The target is an Imm27 family immunity protein from bacteria, or possibly one domain of it, and the binder is a nanobody. All structures and outcomes here come from computation, and none has been measured.

Target sequence: MCTLENMDIDSTESEIVGEWIEQSAGKVVANHSCERIDWLVKYALKEISVNGDSWEILYQNPKDGAYWEMSYPSSHMHGGGPPKLSKLSSALAKEKYGASSNT

Starting nanobody: QVQLVETGGGLVQAGGSLRLSCAASGNISGIVLMGWFRQAPGKQRELVAAITSQGGTDYADSVKGRFTISRDNTKGSVYLQMNSLKPEDTAVYYCAARAFVSGRGAADYWGRGTQVTVSS

Structure prediction before any mutation:
């Protein structure tokens, strides 16, 4: 049973990795982290910027200001592969995306 | 569960304009990112422009100032206005979307492509 606490980011987490699990030959299903990432980007995180070259999106957690990047590390796989959500330092977010809250 | 159909490609002289359209259907409420990619013969597929559901945009350097991406979130449609076209813009243009779909998690979807040919 998923609760809001199970869906939201834990302060100790630095990544949430979606996976496709093979259920039978040629058939895959998404793991719980895929649904968690979907919920987070829709309801919990604020979209900040997009990097179109890498097809990645930068988000920010409004609760603590931390930056999170959604990516697809296995994008060569069928359908672009499962998502991954990774915490970025403020420095890397500024360097890669030009991110700042107002400066 | 998302289908993408491109229209608006064709033949145009250098310096001309075209407007590409991409109609999305199916479970479009989960789309978080849409964009245009292009592939010329013998080249790798490359980004042209991307737009998020909140209107954030990014462009390839080679098209900045000439191409504009826009989106109608209520219809799931994306548009690419291409001005000041050059022969090097000749390619098959693909619409792509990244969406979360119930029961499948997240996935990328691609259209079949539309040919753009820019003659000198």
């Amino acid at each position: 049973m998923c609760t809001l606490e199970n869906m939201d980011i834990d302060s100790t987490e630095s990544e949430i990795v979606g996976e496709w699990i093979e259920q039978s030959a040629g058939k895959v299903v998404a793991n719980h982290s895929c649904e968690r990432i979907d919920w987070l980007v829709k309801y919990a995180l604020k979209e900040i910027s997009v990097n179109g070259d890498s097809w990645e999106i930068l988000y920010q957690n409004p609760k603590d200001g931390a930056y999170w990047e959604m990516s697809y590390p296995s994008s060569h796989m069928h359908g672009g592969g499962p998502p991954k959500l990774s915490k970025l330092s403020s420095a890397l977010a500024k360097e890669k995306y030009g991110a700042s809250s107002n400066t | 569960q998302v289908q993408l159909v491109e229209t608006g490609g064709g033949l145009v002289q250098a310096g001309g304009s075209l407007r590409l359209s991409c109609a999305a259907s199916g479970n479009i409420s989960g789309i978080v990112l849409m964009g245009w990619f292009r592939q010329a013969p013998g080249k790798q597929r490359e980004l042209v422009a991307a737009i998020t559901s909140q209107g954030g945009t990014d462009y390839a350097d080679s098209v900045k100032g000439r191409f504009t991406i826009s989106r109608d979130n209520t219809k799931g449609s994306v548009y690419l206005q291409m001005n000041s076209l050059k022969p090097e813009d000749t390619a098959v243009y693909y619409c792509a979307a990244r969406a979360f779909v119930s029961g499948r998690g997240a996935a990328d979807y691609w259209g079949r492509g539309t040919q753009v040919t820019v003659s000198s």

Numbering runs sequentially along each chain, without an antibody scheme. The nanobody starts with Leu33, Phe37, Leu47, Ala50 and Arg98 gathered around target Trp55. In its CDR2 loop, Thr52 hydrogen-bonds to target Glu47 and Asp58 to the backbone of target Gly52. In CDR3, Phe100 lies against target Asp38, Met70 and Pro83, while Ala106 rests on target Tyr72. Every swap is in the nanobody, and each design is built on and compared with the best so far, called the baseline.

What happens to predicted binding if we go with Thr52→His + Gln54→Glu?

Result: It weakens, and the complex cannot be modelled with confidence. Both original CDR2 residues lie against target Glu47. Histidine may be too bulky to reproduce threonine's hydrogen bond, while glutamate puts a negative charge beside another. Either could be responsible.

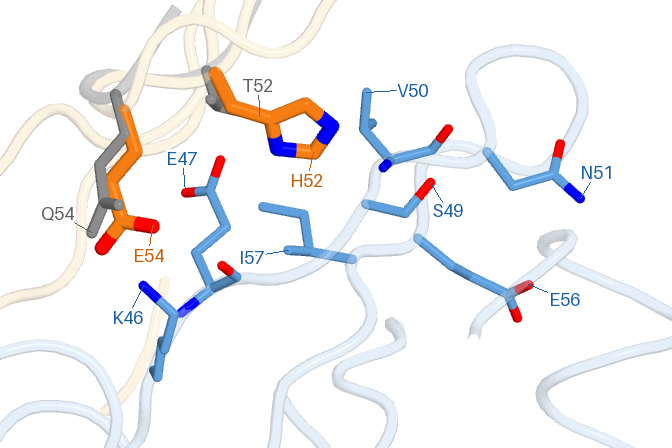
Thr52→His + Gln54→Glu overlaid on the earlier pose near target Glu47 and Val50, with old side chains gray, new ones orange and target residues blue. Throughout, dashed lines are the polar contacts of just the one model drawn; only those that persist from model to model count as bonds in the text.

Does Leu33→Ser + Thr57→Trp make the modelled association less stable?

Result: Yes, and no reliable pose emerges. Leu33 in CDR1 offers a hydrophobic surface to target Trp55, which small, polar serine would largely remove. Thr57 in CDR2 only grazes target Val50, and tryptophan may not fit there.

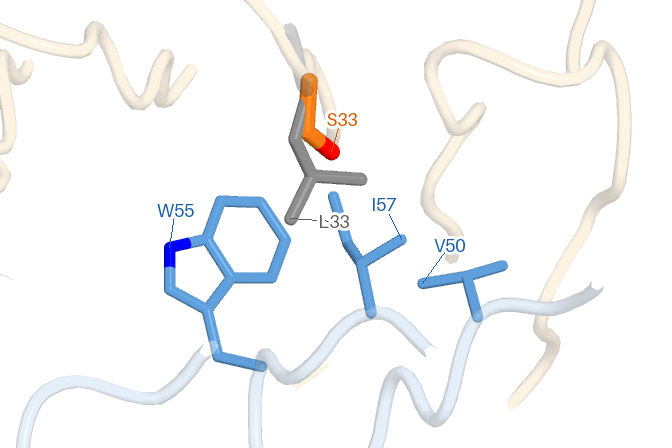
Leu33→Ser overlaid on the earlier pose, with target Val50, Trp55 and Ile57.

Is Arg104→Thr + Ala107→Met likely to strengthen binding?

Result: No, it is predicted to weaken it, leaving the pose uncertain. In CDR3, Arg104 merely brushes target Trp20 and Ala30, and Ala107 brushes target Gly79. Such light contacts do not explain the loss.

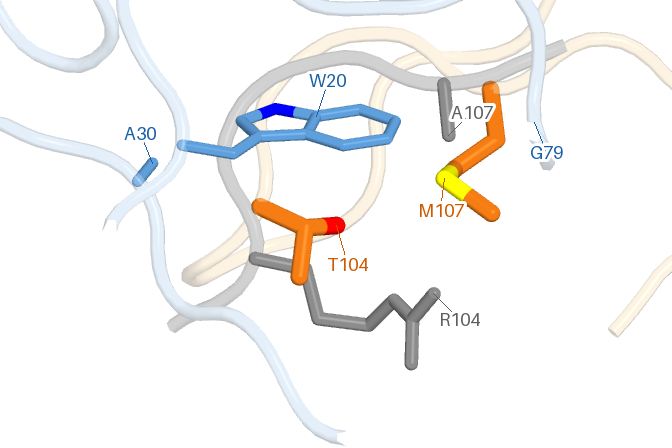
Arg104→Thr + Ala107→Met beside target Trp20, Ala30 and Gly79.

How does predicted binding respond to Ser53→Arg + Ser102→Pro + Ala106→Arg?

Result: It gets weaker, with no dependable placement for the nanobody. Neither serine, in CDR2 or CDR3, has a lasting target contact, whereas Ala106 sits on target Tyr72. The design adds two positive charges and a rigid proline at once, so their effects cannot be separated.

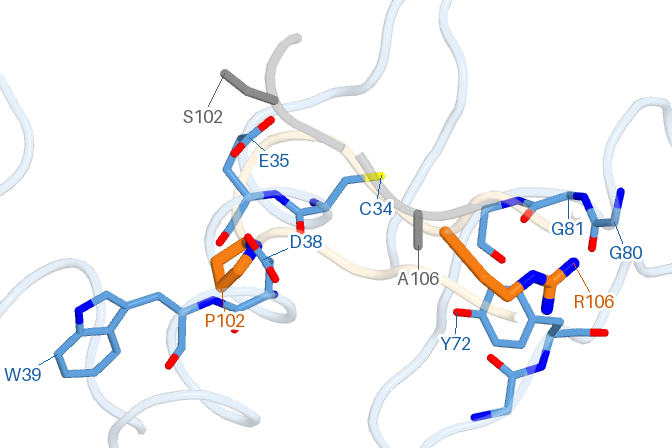
Ala106→Arg and Ser102→Pro overlaid on the earlier pose, near target Glu35, Asp38 and Tyr72.

Does Gln54→Glu + Asp58→Asn destabilize the computed complex?

Result: Yes, and its geometry is in doubt. Glutamate again replaces a neutral neighbor of target Glu47, which suggests charge repulsion. However, asparagine also removes the charge from the side chain that hydrogen-bonds to target Gly52, possibly weakening that bond.

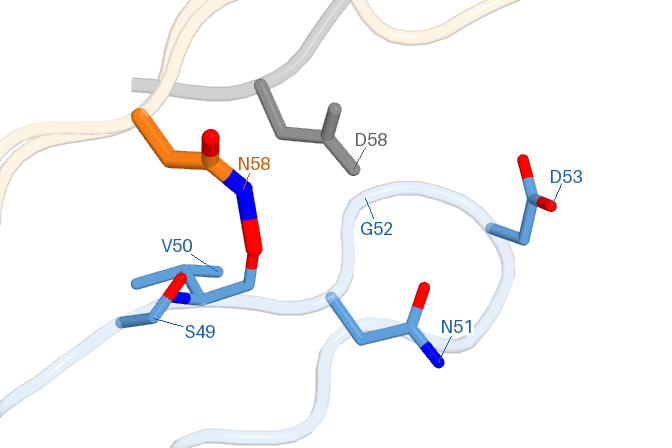
Asp58→Asn beside target Val50, Gly52 and Asp53.

Should we expect Leu33→Val + Ser53→Arg + Ser102→Pro to strengthen binding?

Result: Yes, predicted binding improves, and this design becomes the baseline. Val33 keeps the hydrophobic contact with target Trp55. Arg53 reaches lightly toward target Val41, Lys42 and Glu47, while Pro102 has no steady partner. Nearby, Ala106 gains a backbone hydrogen bond with target Gly81, perhaps because proline reshapes CDR3. The two serine swaps also appeared in a weaker design, so their setting seems to matter.

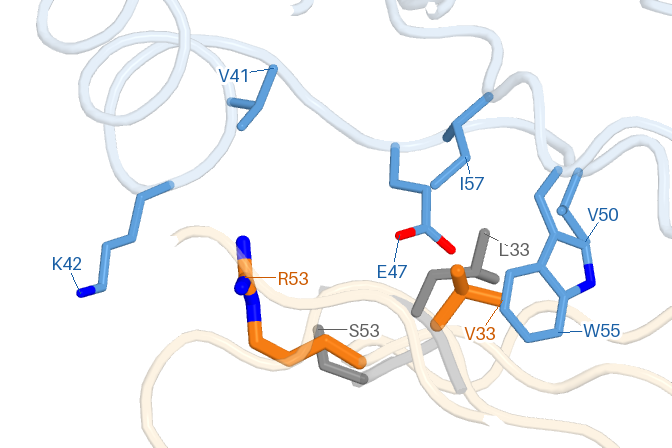
Leu33→Val and Ser53→Arg with target Val41, Lys42, Glu47 and Trp55.

What becomes of predicted binding with Ala97→Val + Asp108→Asn?

Result: It declines. Position 97 in CDR3 only skims target Trp55 with either side chain. Asp108, however, lies against target Gly79 and hydrogen-bonds to the backbone of Gly80, whereas asparagine makes only glancing contacts. Ala106 loses its bond to target Gly81 too, suggesting a looser hold on this glycine-rich loop.

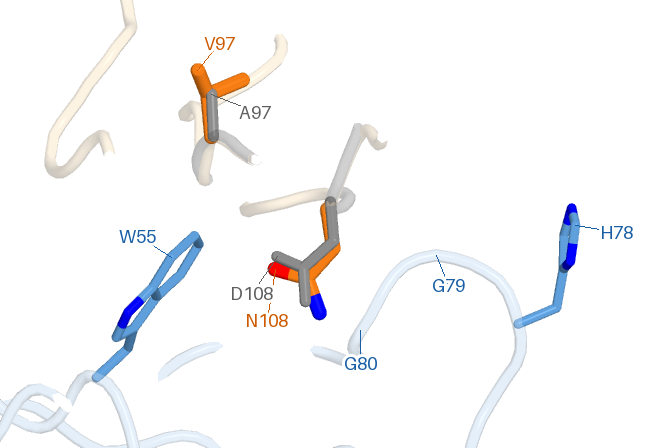
Asp108→Asn + Ala97→Val near target Trp55, Gly79 and Gly80.

Is the modelled association less stable with Ser29→Lys + Thr52→Glu + Gly55→Asp?

Result: Yes, much less, and no trustworthy pose is found. Ser29 in CDR1 is close to target Lys42, while Thr52 bonds to target Glu47 and Gly55 grazes it. Each swap therefore brings like charges together, a plausible cause, and threonine's hydroxyl is lost as well.

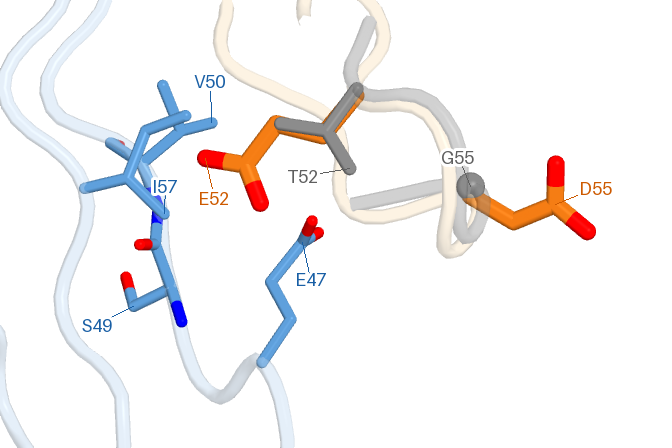
Thr52→Glu and Gly55→Asp overlaid on the earlier pose, beside target Glu47 and Val50.

Is Arg53→Lys + Gly103→Arg likely to tighten binding?

Result: No, the prediction is weaker binding. Arg103 in CDR3 keeps glycine's backbone hydrogen bond with target Ala30 and adds a salt bridge to target Glu35. Lys53, though, loses arginine's light contacts. These changes do not clearly explain the decline, but they show that a new salt bridge need not improve a design.

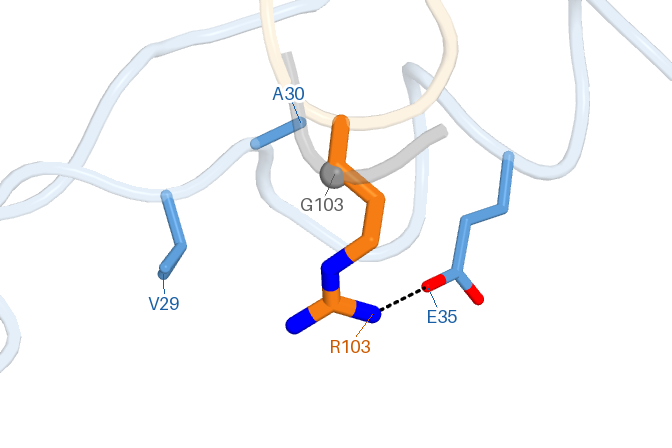
Gly103→Arg with target Val29, Ala30 and Glu35.

Where does Asp58→Glu + Arg104→Gly take predicted binding?

Result: Sharply down, with the pose unresolved. Asp58 hydrogen-bonds to the backbone of target Gly52, and glutamate's extra carbon may carry the same charge out of position. Arg104 now bonds through its backbone to target Trp20, a contact that glycine could in principle keep.

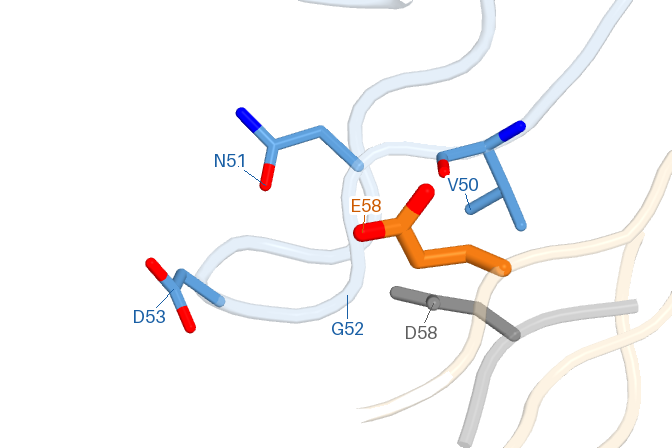
Asp58→Glu beside target Val50, Asn51, Gly52 and Asp53.

Does Arg104→Leu + Gly105→Asp + Asp108→Thr make the computed association less stable?

Result: Yes, by a wide margin, and the arrangement is uncertain. Gly105 sits near target Ala30, Cys34, Gly81 and Pro83, where a charged side chain may find neither room nor a partner. The design also replaces the residues bonded to target Trp20 and Gly80, so blame cannot be assigned.

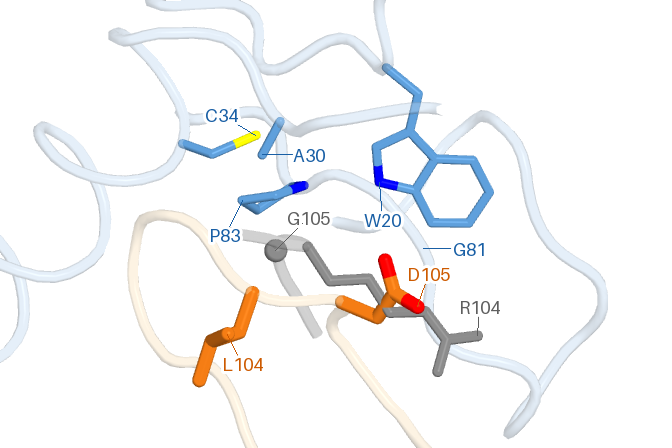
Gly105→Asp and Arg104→Leu overlaid on the earlier pose, near target Trp20, Ala30, Cys34 and Pro83.

Is stronger binding likely with Gly56→Leu + Arg104→Gly?

Result: Yes, predicted binding improves greatly, making this the baseline. Where Gly56 in CDR2 hardly reached the target, leucine lies along its strand residues Glu47, Ile48 and Ser49. Gln54 also gains a backbone hydrogen bond to target Glu47. This closer fit probably outweighs two lost backbone bonds, from position 104 to target Trp20 and from Gly103 to target Ala30. Since Gly104 is tolerated here, Asp58→Glu looks the likelier cause of the earlier sharp drop.

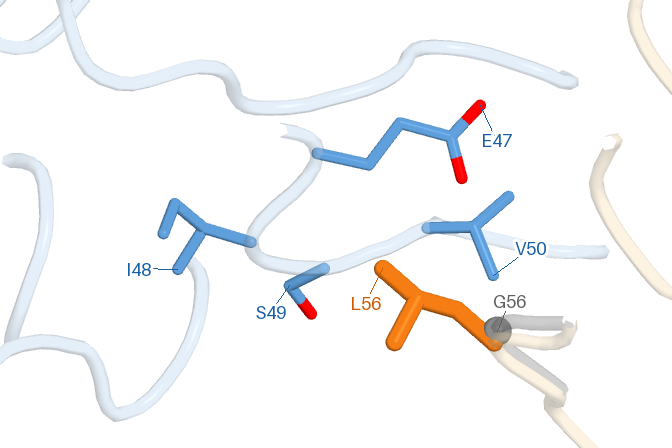
Gly56→Leu with target Glu47, Ile48, Ser49 and Val50.

What happens to modelled binding if we choose Gln54→Gly + Leu56→Val + Asp58→Asn?

Result: It gets much weaker. Gly54 keeps the backbone bond to target Glu47 but loses glutamine's packing. Val56 meets the same strand with a smaller side chain, and Asn58 still bonds to target Gly52, its packing shifting to Val50. Arg98 even gains a bond to the backbone of target Trp55. Reduced bulk and lost charge may matter, but the contacts only partly explain so large a fall.

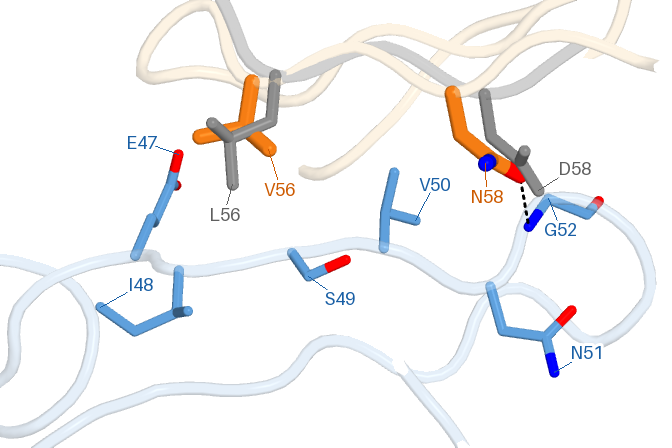
Leu56→Val and Asp58→Asn along target Glu47 through Gly52.

Does Val32→Leu + Ala106→Arg + Ala107→Leu reduce the complex's predicted stability?

Result: No, it becomes more stable, and these swaps join the baseline. Leu32 in CDR1 trades valine's faint contacts for packing against target Lys42. Arg106 stays on target Tyr72, its backbone bond moving from target Gly81 to Gly79, while Leu107 has no persistent contact. Val33, Ala50 and Gln54 gain packing as Leu47, Arg98 and Phe100 lose some, so the benefit may come from the whole interface resettling.

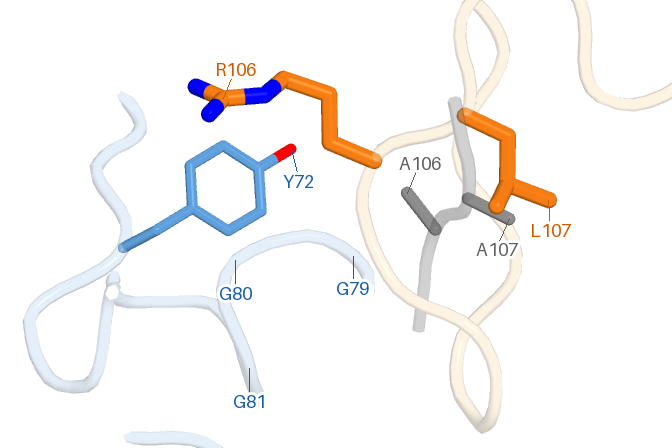
Ala106→Arg and Ala107→Leu near target Tyr72, Gly79, Gly80 and Gly81.

Would Ala96→Phe + Arg106→Leu be expected to strengthen binding?

Result: No, predicted binding is far weaker, without a convincing pose. Ala96, at the base of CDR3, already presses against target Trp55, so a phenyl ring probably crowds it. Branched leucine may also suit target Tyr72 less well than alanine or flexible arginine.

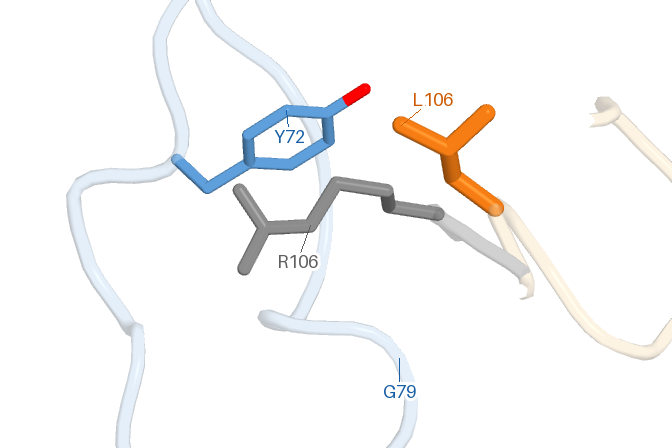
Arg106→Leu overlaid on the earlier pose, with target Tyr72 and Gly79.

How does predicted binding change with Gly30→Ser + Gly103→Ser?

Result: It improves, and both swaps are kept. Position 30 still just brushes target Lys42, and position 103 target Trp20, Val28 and Ala30. The contacts offer no explanation, though replacing glycines may steady CDR1 and CDR3.

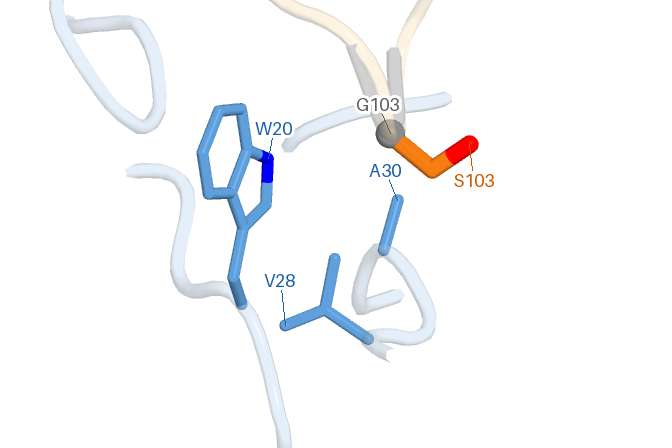
Gly103→Ser beside target Trp20, Val28 and Ala30.

That last design is the best overall, with a confidently modelled interface and far better predicted binding than the start. It carries Gly30→Ser + Val32→Leu + Leu33→Val + Ser53→Arg + Gly56→Leu + Ser102→Pro + Gly103→Ser + Arg104→Gly + Ala106→Arg + Ala107→Leu.

Final nanobody: QVQLVETGGGLVQAGGSLRLSCAASGNISSILVMGWFRQAPGKQRELVAAITRQGLTDYADSVKGRFTISRDNTKGSVYLQMNSLKPEDTAVYYCAARAFVPSGGRLDYWGRGTQVTVSS

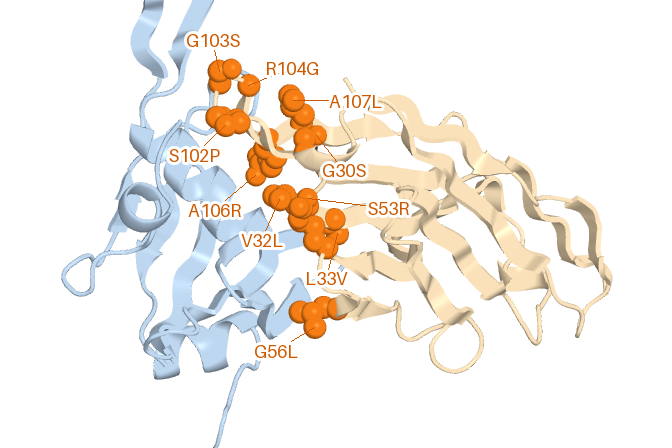
The whole final complex, with the target pale blue, the nanobody pale orange and side chains that differ from the start as orange spheres.

Because the swaps came in groups, the lessons are inferences. The predictions favor a hydrophobic pocket for target Trp55, built from binder Val33, Phe37, small Ala50 and Ala96, and the long side chain of Arg98. Along the target strand from Glu47 to Val50, they favor a hydroxyl at Thr52, a neutral amide at Gln54 and a sizeable hydrophobic side chain at Leu56, with short, acidic Asp58 bonding to target Gly52 just beyond. Binder Leu32 and Arg53 cover target Lys42. In CDR3, aromatic Phe100 spans target Asp38, Met70, Tyr72 and Pro83, Pro102 ends up against the target helix at Cys34, Glu35 and Asp38, and Arg106 holds target Tyr72 and Gly79.

The predictions disfavor designs that put acids beside target Glu47, make binder position 33 polar, add bulk at 96, place a charge at 105, or replace Thr52, Asp58 or Asp108. Overall, they favor snug packing and well-placed hydrogen bonds to the target's backbone.